Tuning a nanobody against a DUF86 protein

The target is a DUF86 domain-containing protein from Bacteroidota: MFPSNIELLKHILEEVSFVLSSTKEKDKTTVINDPVLSRAIVRSLEIIGEASAKVDPEFKILYPHIEWRKITATRNHLIHVYFGIDYDIVWDIIISKLPDLENDIAEIISAN

The starting binder is a nanobody: EVQLVESGGGLVQPGGSLRLSCVGSGRTFNRYPVGWYRQAPGQEPEFLARITVIGFTSYADSVKGRFTISRDLAKSTVYLQMDYLKPEDTAVYYCNAEGTSRRPDAWGQGTQVTVSS

Co-folded model of the target and the binder:
Amino acid sequence: MFPSNIELLKHILEEVSFVLSSTKEKDKTTVINDPVLSRAIVRSLEIIGEASAKVDPEFKILYPHIEWRKITATRNHLIHVYFGIDYDIVWDIIISKLPDLENDIAEIISAN
Amino acid sequence: EVQLVESGGGLVQPGGSLRLSCVGSGRTFNRYPVGWYRQAPGQEPEFLARITVIGFTSYADSVKGRFTISRDLAKSTVYLQMDYLKPEDTAVYYCNAEGTSRRPDAWGQGTQVTVSS
């Protein structure tokens, strides 16, 4: 059994909410230097990208304000790097992208 | 537009408890992450607690273990349960519906909490 589009969105929302809650009121240095939290965040971003890639293209067309391609590409950046995660990119995603994504996914789920 | 009204503040003795309520108007309130903040005179606002739309919580270290944030989606209400109150907790308490890059945060008018013997 594989997830529906809404189930995939719920999984995305769970991971987004975890990252945002775990980093609330923390600075970049604190987050990146915490070996448990930084690994958990990177894993959550991978899950978000993987789930986004599985959402049907026809469904994505209904919500063009969501940057679906960029969300999926985030996973690719994280997967390509052996021993090296670009934490400047990770931090930028947390502060500049995830709040909008949280809102957008929550709106879609509530409307369906 | 989302509008917020805080209530439940008052005068309490040290060691006491209060429960604050943040009631949101409008159909979209339940889609907002909600935070509680406080501000004492002459100080910067202080973050206290946050709850997401799906119920994940986070707390400032200063209140962890004493304060509990929760929400009731059916009542469009977010609560802050405050236990073991100290004089240092005296402040105006605000709830906040978190904005995005496309819309600003929404704030309530605040409710006064005074912890004094």

The site is mostly helical. On the target, it spans Leu13 to Ser21, the loop residues Lys24 and Glu25, and Pro99 to Ser110. The nanobody's CDR2 lies mainly along the first stretch, its framework meets the loop, and CDR1 and CDR3 face the last stretch. Numbering runs sequentially along each chain, without an antibody numbering scheme.

Every structure and every effect on binding here is a computational prediction, and none has been measured. Each mutant is compared with the parent sequence, meaning the best design so far.

When Ile54→Gly + Thr100→Ala is introduced into the starting nanobody, predicted binding is greatly weakened. In the parent, Ile54 of CDR2 rests on the target's Leu13, Glu14 and Ser17, and Thr100 of CDR3 on the target's Asn103. The mutant cannot be placed reliably on the target. Both mutations remove packing surface, so either could be responsible.

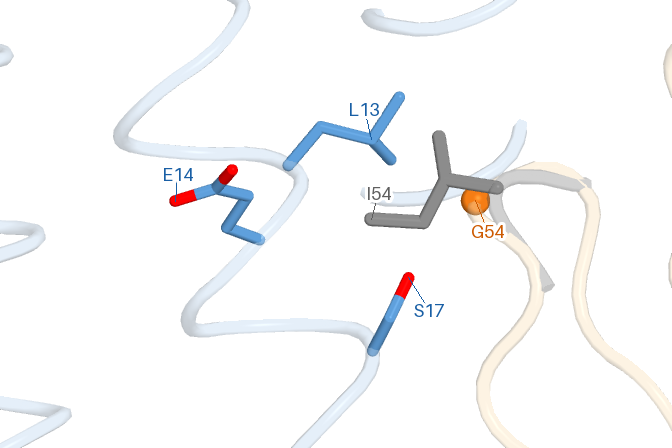
Ile54→Gly overlaid on the parent's pose near target Leu13, Glu14 and Ser17, with the old side chain gray, the new one orange and target residues blue. These views use one predicted model apiece and draw its polar contacts as dashes; the text goes by what most predictions agree on, which may be fewer bonds.

In the presence of Arg31→Ala + Val53→Tyr, modelled binding appears greatly enhanced. At CDR1 position 31, arginine touches the target's Glu107 and hydrogen-bonds to Ser110, whereas alanine sits against Ala106 and Glu107. In CDR2, Val53 reaches only the target's Ala106, while tyrosine also covers Leu13, Ile109 and Ser110. A broad ring on this largely nonpolar patch is a plausible source of the gain, though the pairing leaves the credit unsettled. This mutant becomes the parent sequence.

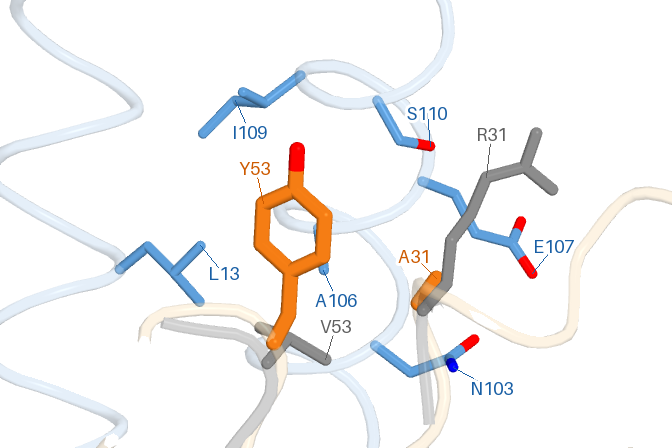
Arg31→Ala + Val53→Tyr with target Leu13, Ala106, Glu107, Ile109 and Ser110.

For predicted binding, Thr100→His is strongly detrimental. The binder's threonine fits against the target's Asp100 and Asn103, and with histidine no dependable binding arrangement emerges. The ring may be too bulky for this spot.

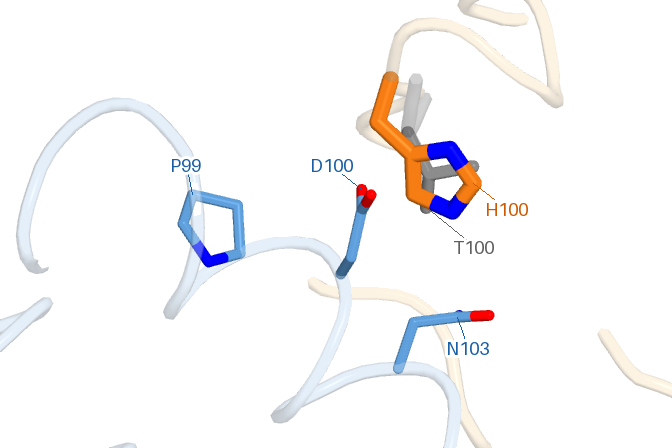
Thr100→His overlaid on the parent's pose near target Pro99, Asp100 and Asn103.

The computed outcome of Tyr53→Phe + Ile54→Trp is a large loss of binding. Phe53 keeps only the target's Ile109 from the patch that tyrosine covers. Trp54 holds on to the target's Leu13 and Glu14 but leaves Ser17, and the binder's Phe56 picks up target Ser21. The missing hydroxyl could matter, or the large tryptophan could be shifting the loop.

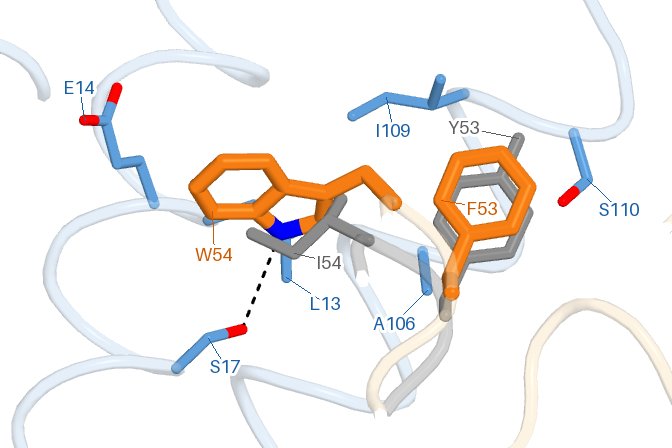
Tyr53→Phe + Ile54→Trp with target Leu13, Glu14, Ser17, Ala106, Ile109 and Ser110.

One would expect the Thr100→Pro mutant to bind far more weakly than the parent. Threonine's fit against the target's Asp100 and Asn103 gives way to a complex too uncertain to interpret. Proline is close to threonine in size, but it restricts the backbone and has no hydroxyl, so the shape of CDR3 may be at stake.

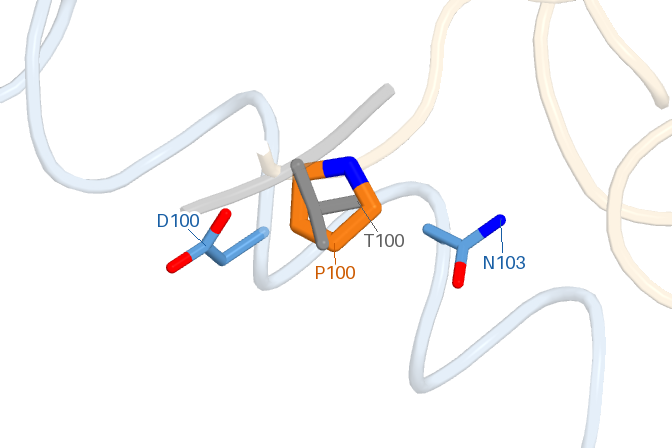
Thr100→Pro overlaid on the parent's pose near target Asp100 and Asn103.

With Tyr53→Ala + Arg103→Gly, predicted binding drops sharply. Ala53 only grazes the target's Ala106, vacating the patch under the ring. In CDR3, glycine gives up arginine's hydrogen bond to target Asn103 and its salt bridge to Glu107, making no lasting contact in return. The binder's Arg102 also loses its salt bridge to target Asp100. Packing and charge pairing go together, and their costs cannot be separated.

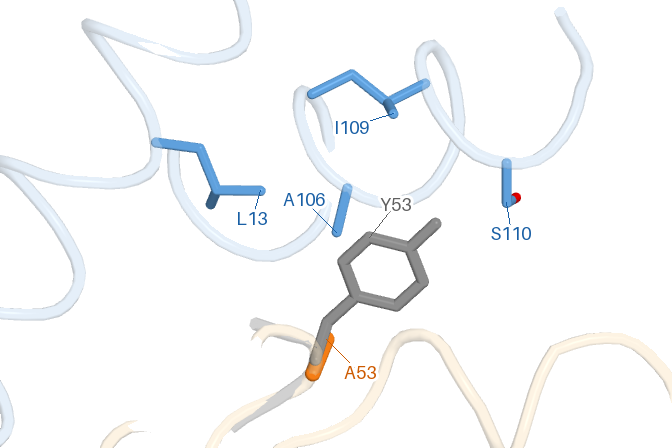
Tyr53→Ala with target Leu13, Ala106, Ile109 and Ser110.

In the presence of Ile54→Phe + Ser58→Thr, modelled binding appears diminished. Phe54 keeps the target's Leu13 and Glu14 but trades Ser17 for Lys10. Further along CDR2, Ser58 only brushes the target's Ser21 and Lys24, while threonine hydrogen-bonds to the Ser21 backbone and leans on Lys24. That looks useful, but the binder's Tyr53 slips off target Ser110. As with tryptophan, a ring at 54 may disturb its neighbor.

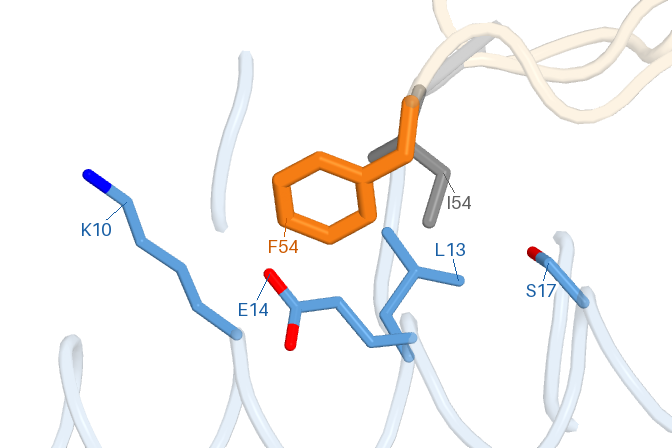
Ile54→Phe with target Lys10, Leu13, Glu14 and Ser17.

For predicted binding, Ala31→Ile is beneficial. Both side chains touch the target's Ala106 and Glu107, so the larger isoleucine probably covers the same surface more fully. The gain comes even though the binder's Arg103 loses its salt bridge to target Glu107, which suggests that this pairing is dispensable. Ile31 joins the parent sequence.

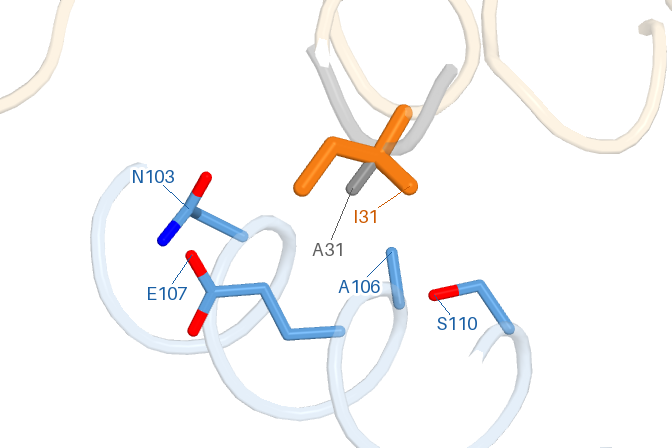
Ala31→Ile with target Asn103, Ala106, Glu107 and Ser110.

The computed outcome of Ile31→Ala + Thr100→Ser is a large loss of binding. Position 31 still meets the target's Ala106 and Glu107. Ser100 leaves the target's Asn103 for Pro99 and Asp100, hydrogen-bonding to the latter, and the binder's Arg103 gains salt bridges to target Asp104 and Glu107. These new polar contacts do not rescue the mutant. Returning to alanine undoes only the preceding, more moderate gain, so serine probably adds a cost, perhaps through losing threonine's methyl group.

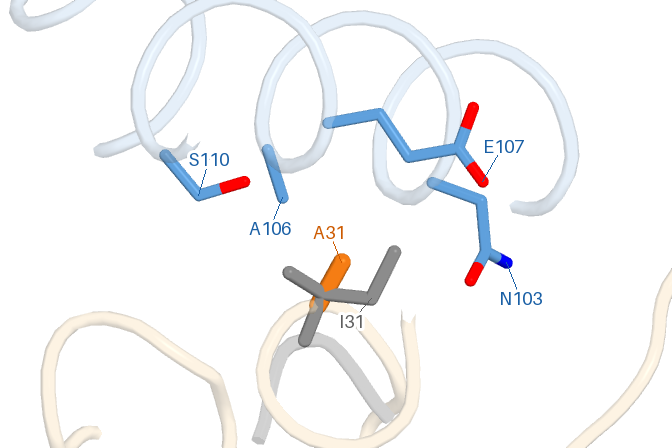
Ile31→Ala with target Asn103, Ala106, Glu107 and Ser110.

One would expect the Tyr53→Arg mutant to bind much more weakly. In the current parent, tyrosine lies on the target's Leu13 and Ala106, whereas arginine only skims Ala106 and Ser110. This single mutation shows that position 53 matters in its own right. A flexible, charged side chain seems a poor substitute for a flat ring on a nonpolar surface.

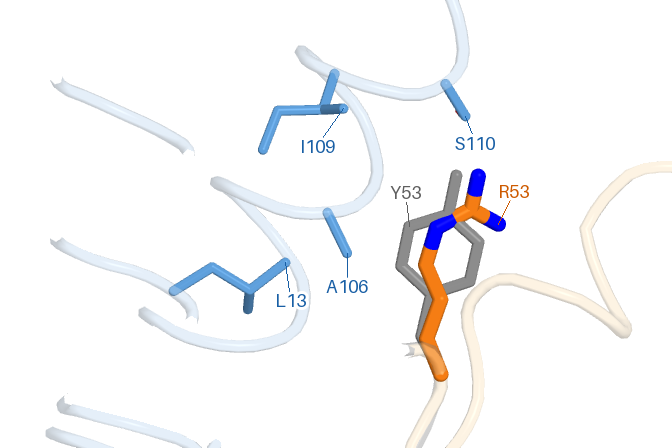
Tyr53→Arg with target Leu13, Ala106, Ile109 and Ser110.

When Ser58→Asn is introduced into the parent, predicted binding is weakened. Serine and asparagine both rest on the target's Ser21, so the contacts do not explain the difference.

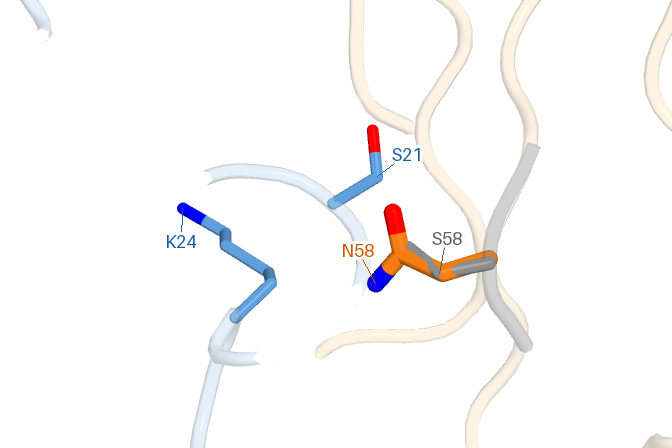
Ser58→Asn with target Ser21 and Lys24.

In the presence of Tyr53→Ala + Arg102→Val, modelled binding appears greatly diminished, and the nanobody has no convincing position on the target. The mutations remove the ring that covers the target's Leu13 and Ala106, along with the CDR3 charge that pairs with the target's Asp100 and Asp104. Valine cannot form salt bridges, but with tyrosine also gone, its share of the loss is unknown.

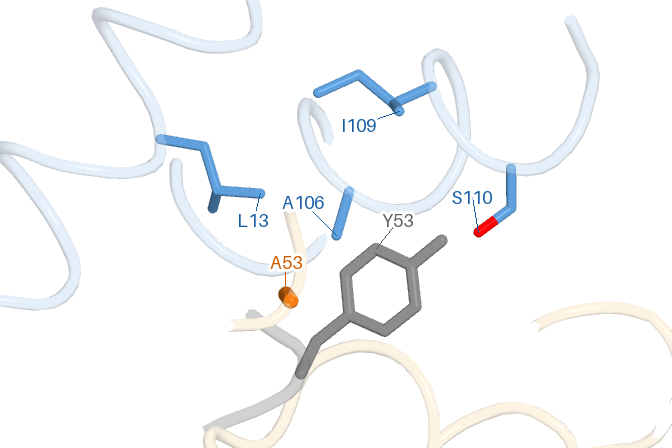
Tyr53→Ala with target Leu13, Ala106, Ile109 and Ser110.

For predicted binding, Thr52→Asn + Ile54→Leu is beneficial. In CDR2, Thr52 simply touches the target's Ser17, while asparagine hydrogen-bonds to Ser17 and Glu102, linking the two helical stretches. Leu54 stays on the target's Leu13 and Glu14 and lets go of Ser17. Nearby, the binder's Ser58 settles against target Lys24, and its Arg50 loses a hydrogen bond to target Ser21. The amide's new bonds are an appealing explanation, although leucine may contribute too. Both mutations enter the parent sequence.

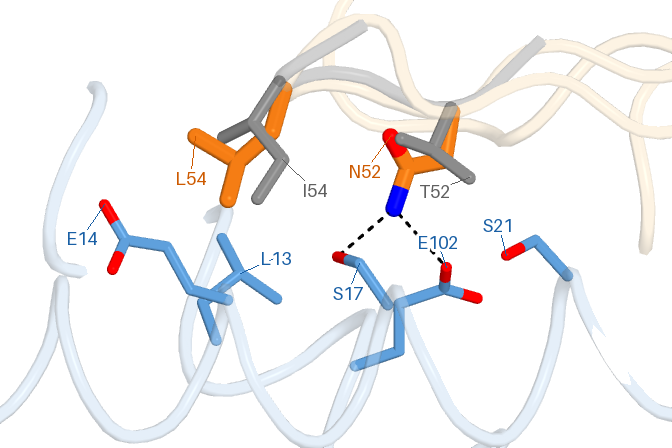
Thr52→Asn + Ile54→Leu with target Leu13, Glu14, Ser17, Ser21 and Glu102.

The computed outcome of Arg50→Glu is a large loss of binding. This CDR2 arginine forms a salt bridge with the target's Glu102 while lying close to the like-charged Lys24. Glutamate pairs with Lys24 instead and abandons Glu102. The neighbors shift as well, with the binder's Phe56 leaving target Glu14 and its Ser58 leaving target Ser21. The binder's Glu98 already pairs with Lys24 in the parent, so another acid may add little, while the link to Glu102 seems hard to replace.

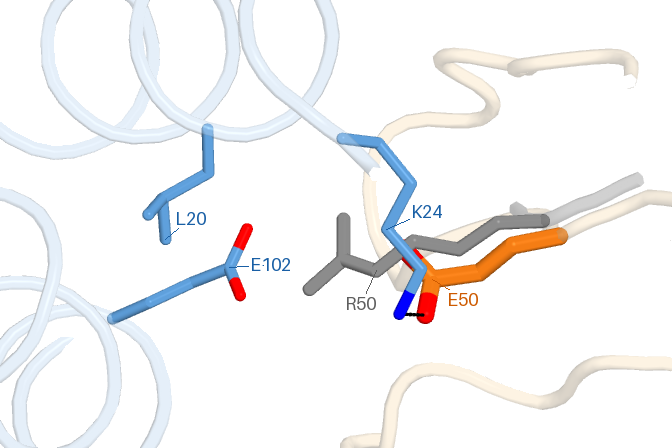
Arg50→Glu with target Leu20, Lys24 and Glu102.

One would expect the Asn52→Thr + Tyr53→Ser mutant to bind far more weakly. Thr52 returns to touching the target's Ser17, without asparagine's hydrogen bonds to Ser17 and Glu102. Tyrosine lies on the target's Ala106 and Ser110 in this parent, but serine hardly reaches Leu13 and Ala106. The binder's Ser58 also loses its hold on the target's Ser21 backbone and Lys24. Either mutation could hurt, and the result fits the idea that a hydroxyl cannot stand in for the whole ring.

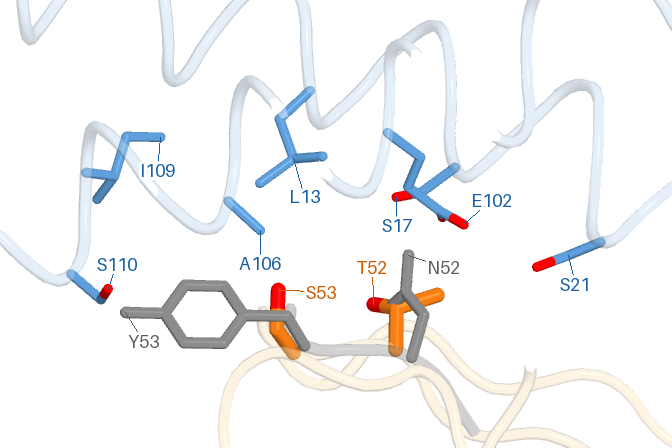
Asn52→Thr + Tyr53→Ser with target Leu13, Ser17, Glu102, Ala106 and Ser110.

When Ile31→Tyr is introduced into the parent, predicted binding is essentially unchanged. Tyrosine keeps isoleucine's contacts with the target's Ala106 and Glu107, extends to Asn103 and hydrogen-bonds to Glu107. Meanwhile the binder's Phe56 leaves target Glu14 and its Ser58 stops resting on target Ser21, so gains and losses may cancel. The parent keeps Ile31.

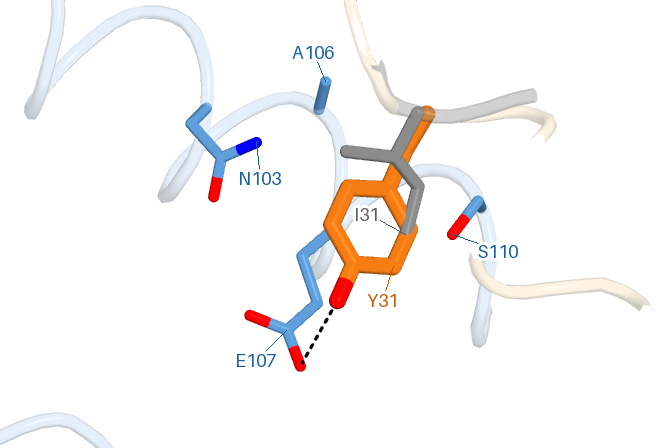
Ile31→Tyr with target Asn103, Ala106, Glu107 and Ser110.

The best design overall carries Arg31→Ile + Thr52→Asn + Val53→Tyr + Ile54→Leu. Its interface is modelled with confidence, and it is predicted to bind far better than the starting nanobody.

Its sequence is: EVQLVESGGGLVQPGGSLRLSCVGSGRTFNIYPVGWYRQAPGQEPEFLARINYLGFTSYADSVKGRFTISRDLAKSTVYLQMDYLKPEDTAVYYCNAEGTSRRPDAWGQGTQVTVSS

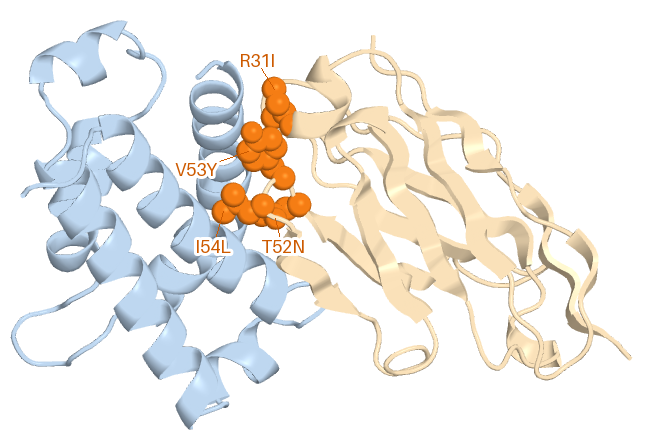
The whole final complex, with the target pale blue, the binder pale orange and the side chains that differ from the start as orange spheres.

The predictions favor a binder that covers the target's nonpolar surface around Leu13 and Ala106. Tyrosine is the preferred residue at binder position 53, and every mutant that replaces it fares much worse, though only arginine is tested alone. At binder position 31, isoleucine or tyrosine suits the target's Ala106 and Glu107 better than alanine. At 54, the better designs carry leucine or isoleucine against the target's Leu13 and Glu14, while glycine and aromatic rings appear only in weaker double mutants.

On the polar side, the predictions favor the binder's Arg50 facing target Glu102, Asn52 (alongside Leu54) linking target Ser17 and Glu102, and serine over asparagine at 58. Threonine is favored at binder position 100, where histidine and proline are costly and smaller residues look unpromising. The best design also keeps Ser101 and Arg102 on the target's Asp100 and Asp104, Arg103 on target Asn103, Phe56 on target Phe18, and Tyr37, Phe47 and Glu98 around target Lys24, although none of these is tested alone. The main things to avoid are giving up the tyrosine at 53, reversing the charge at 50, replacing the threonine at 100, and assuming that an added hydrogen bond or salt bridge will improve predicted binding.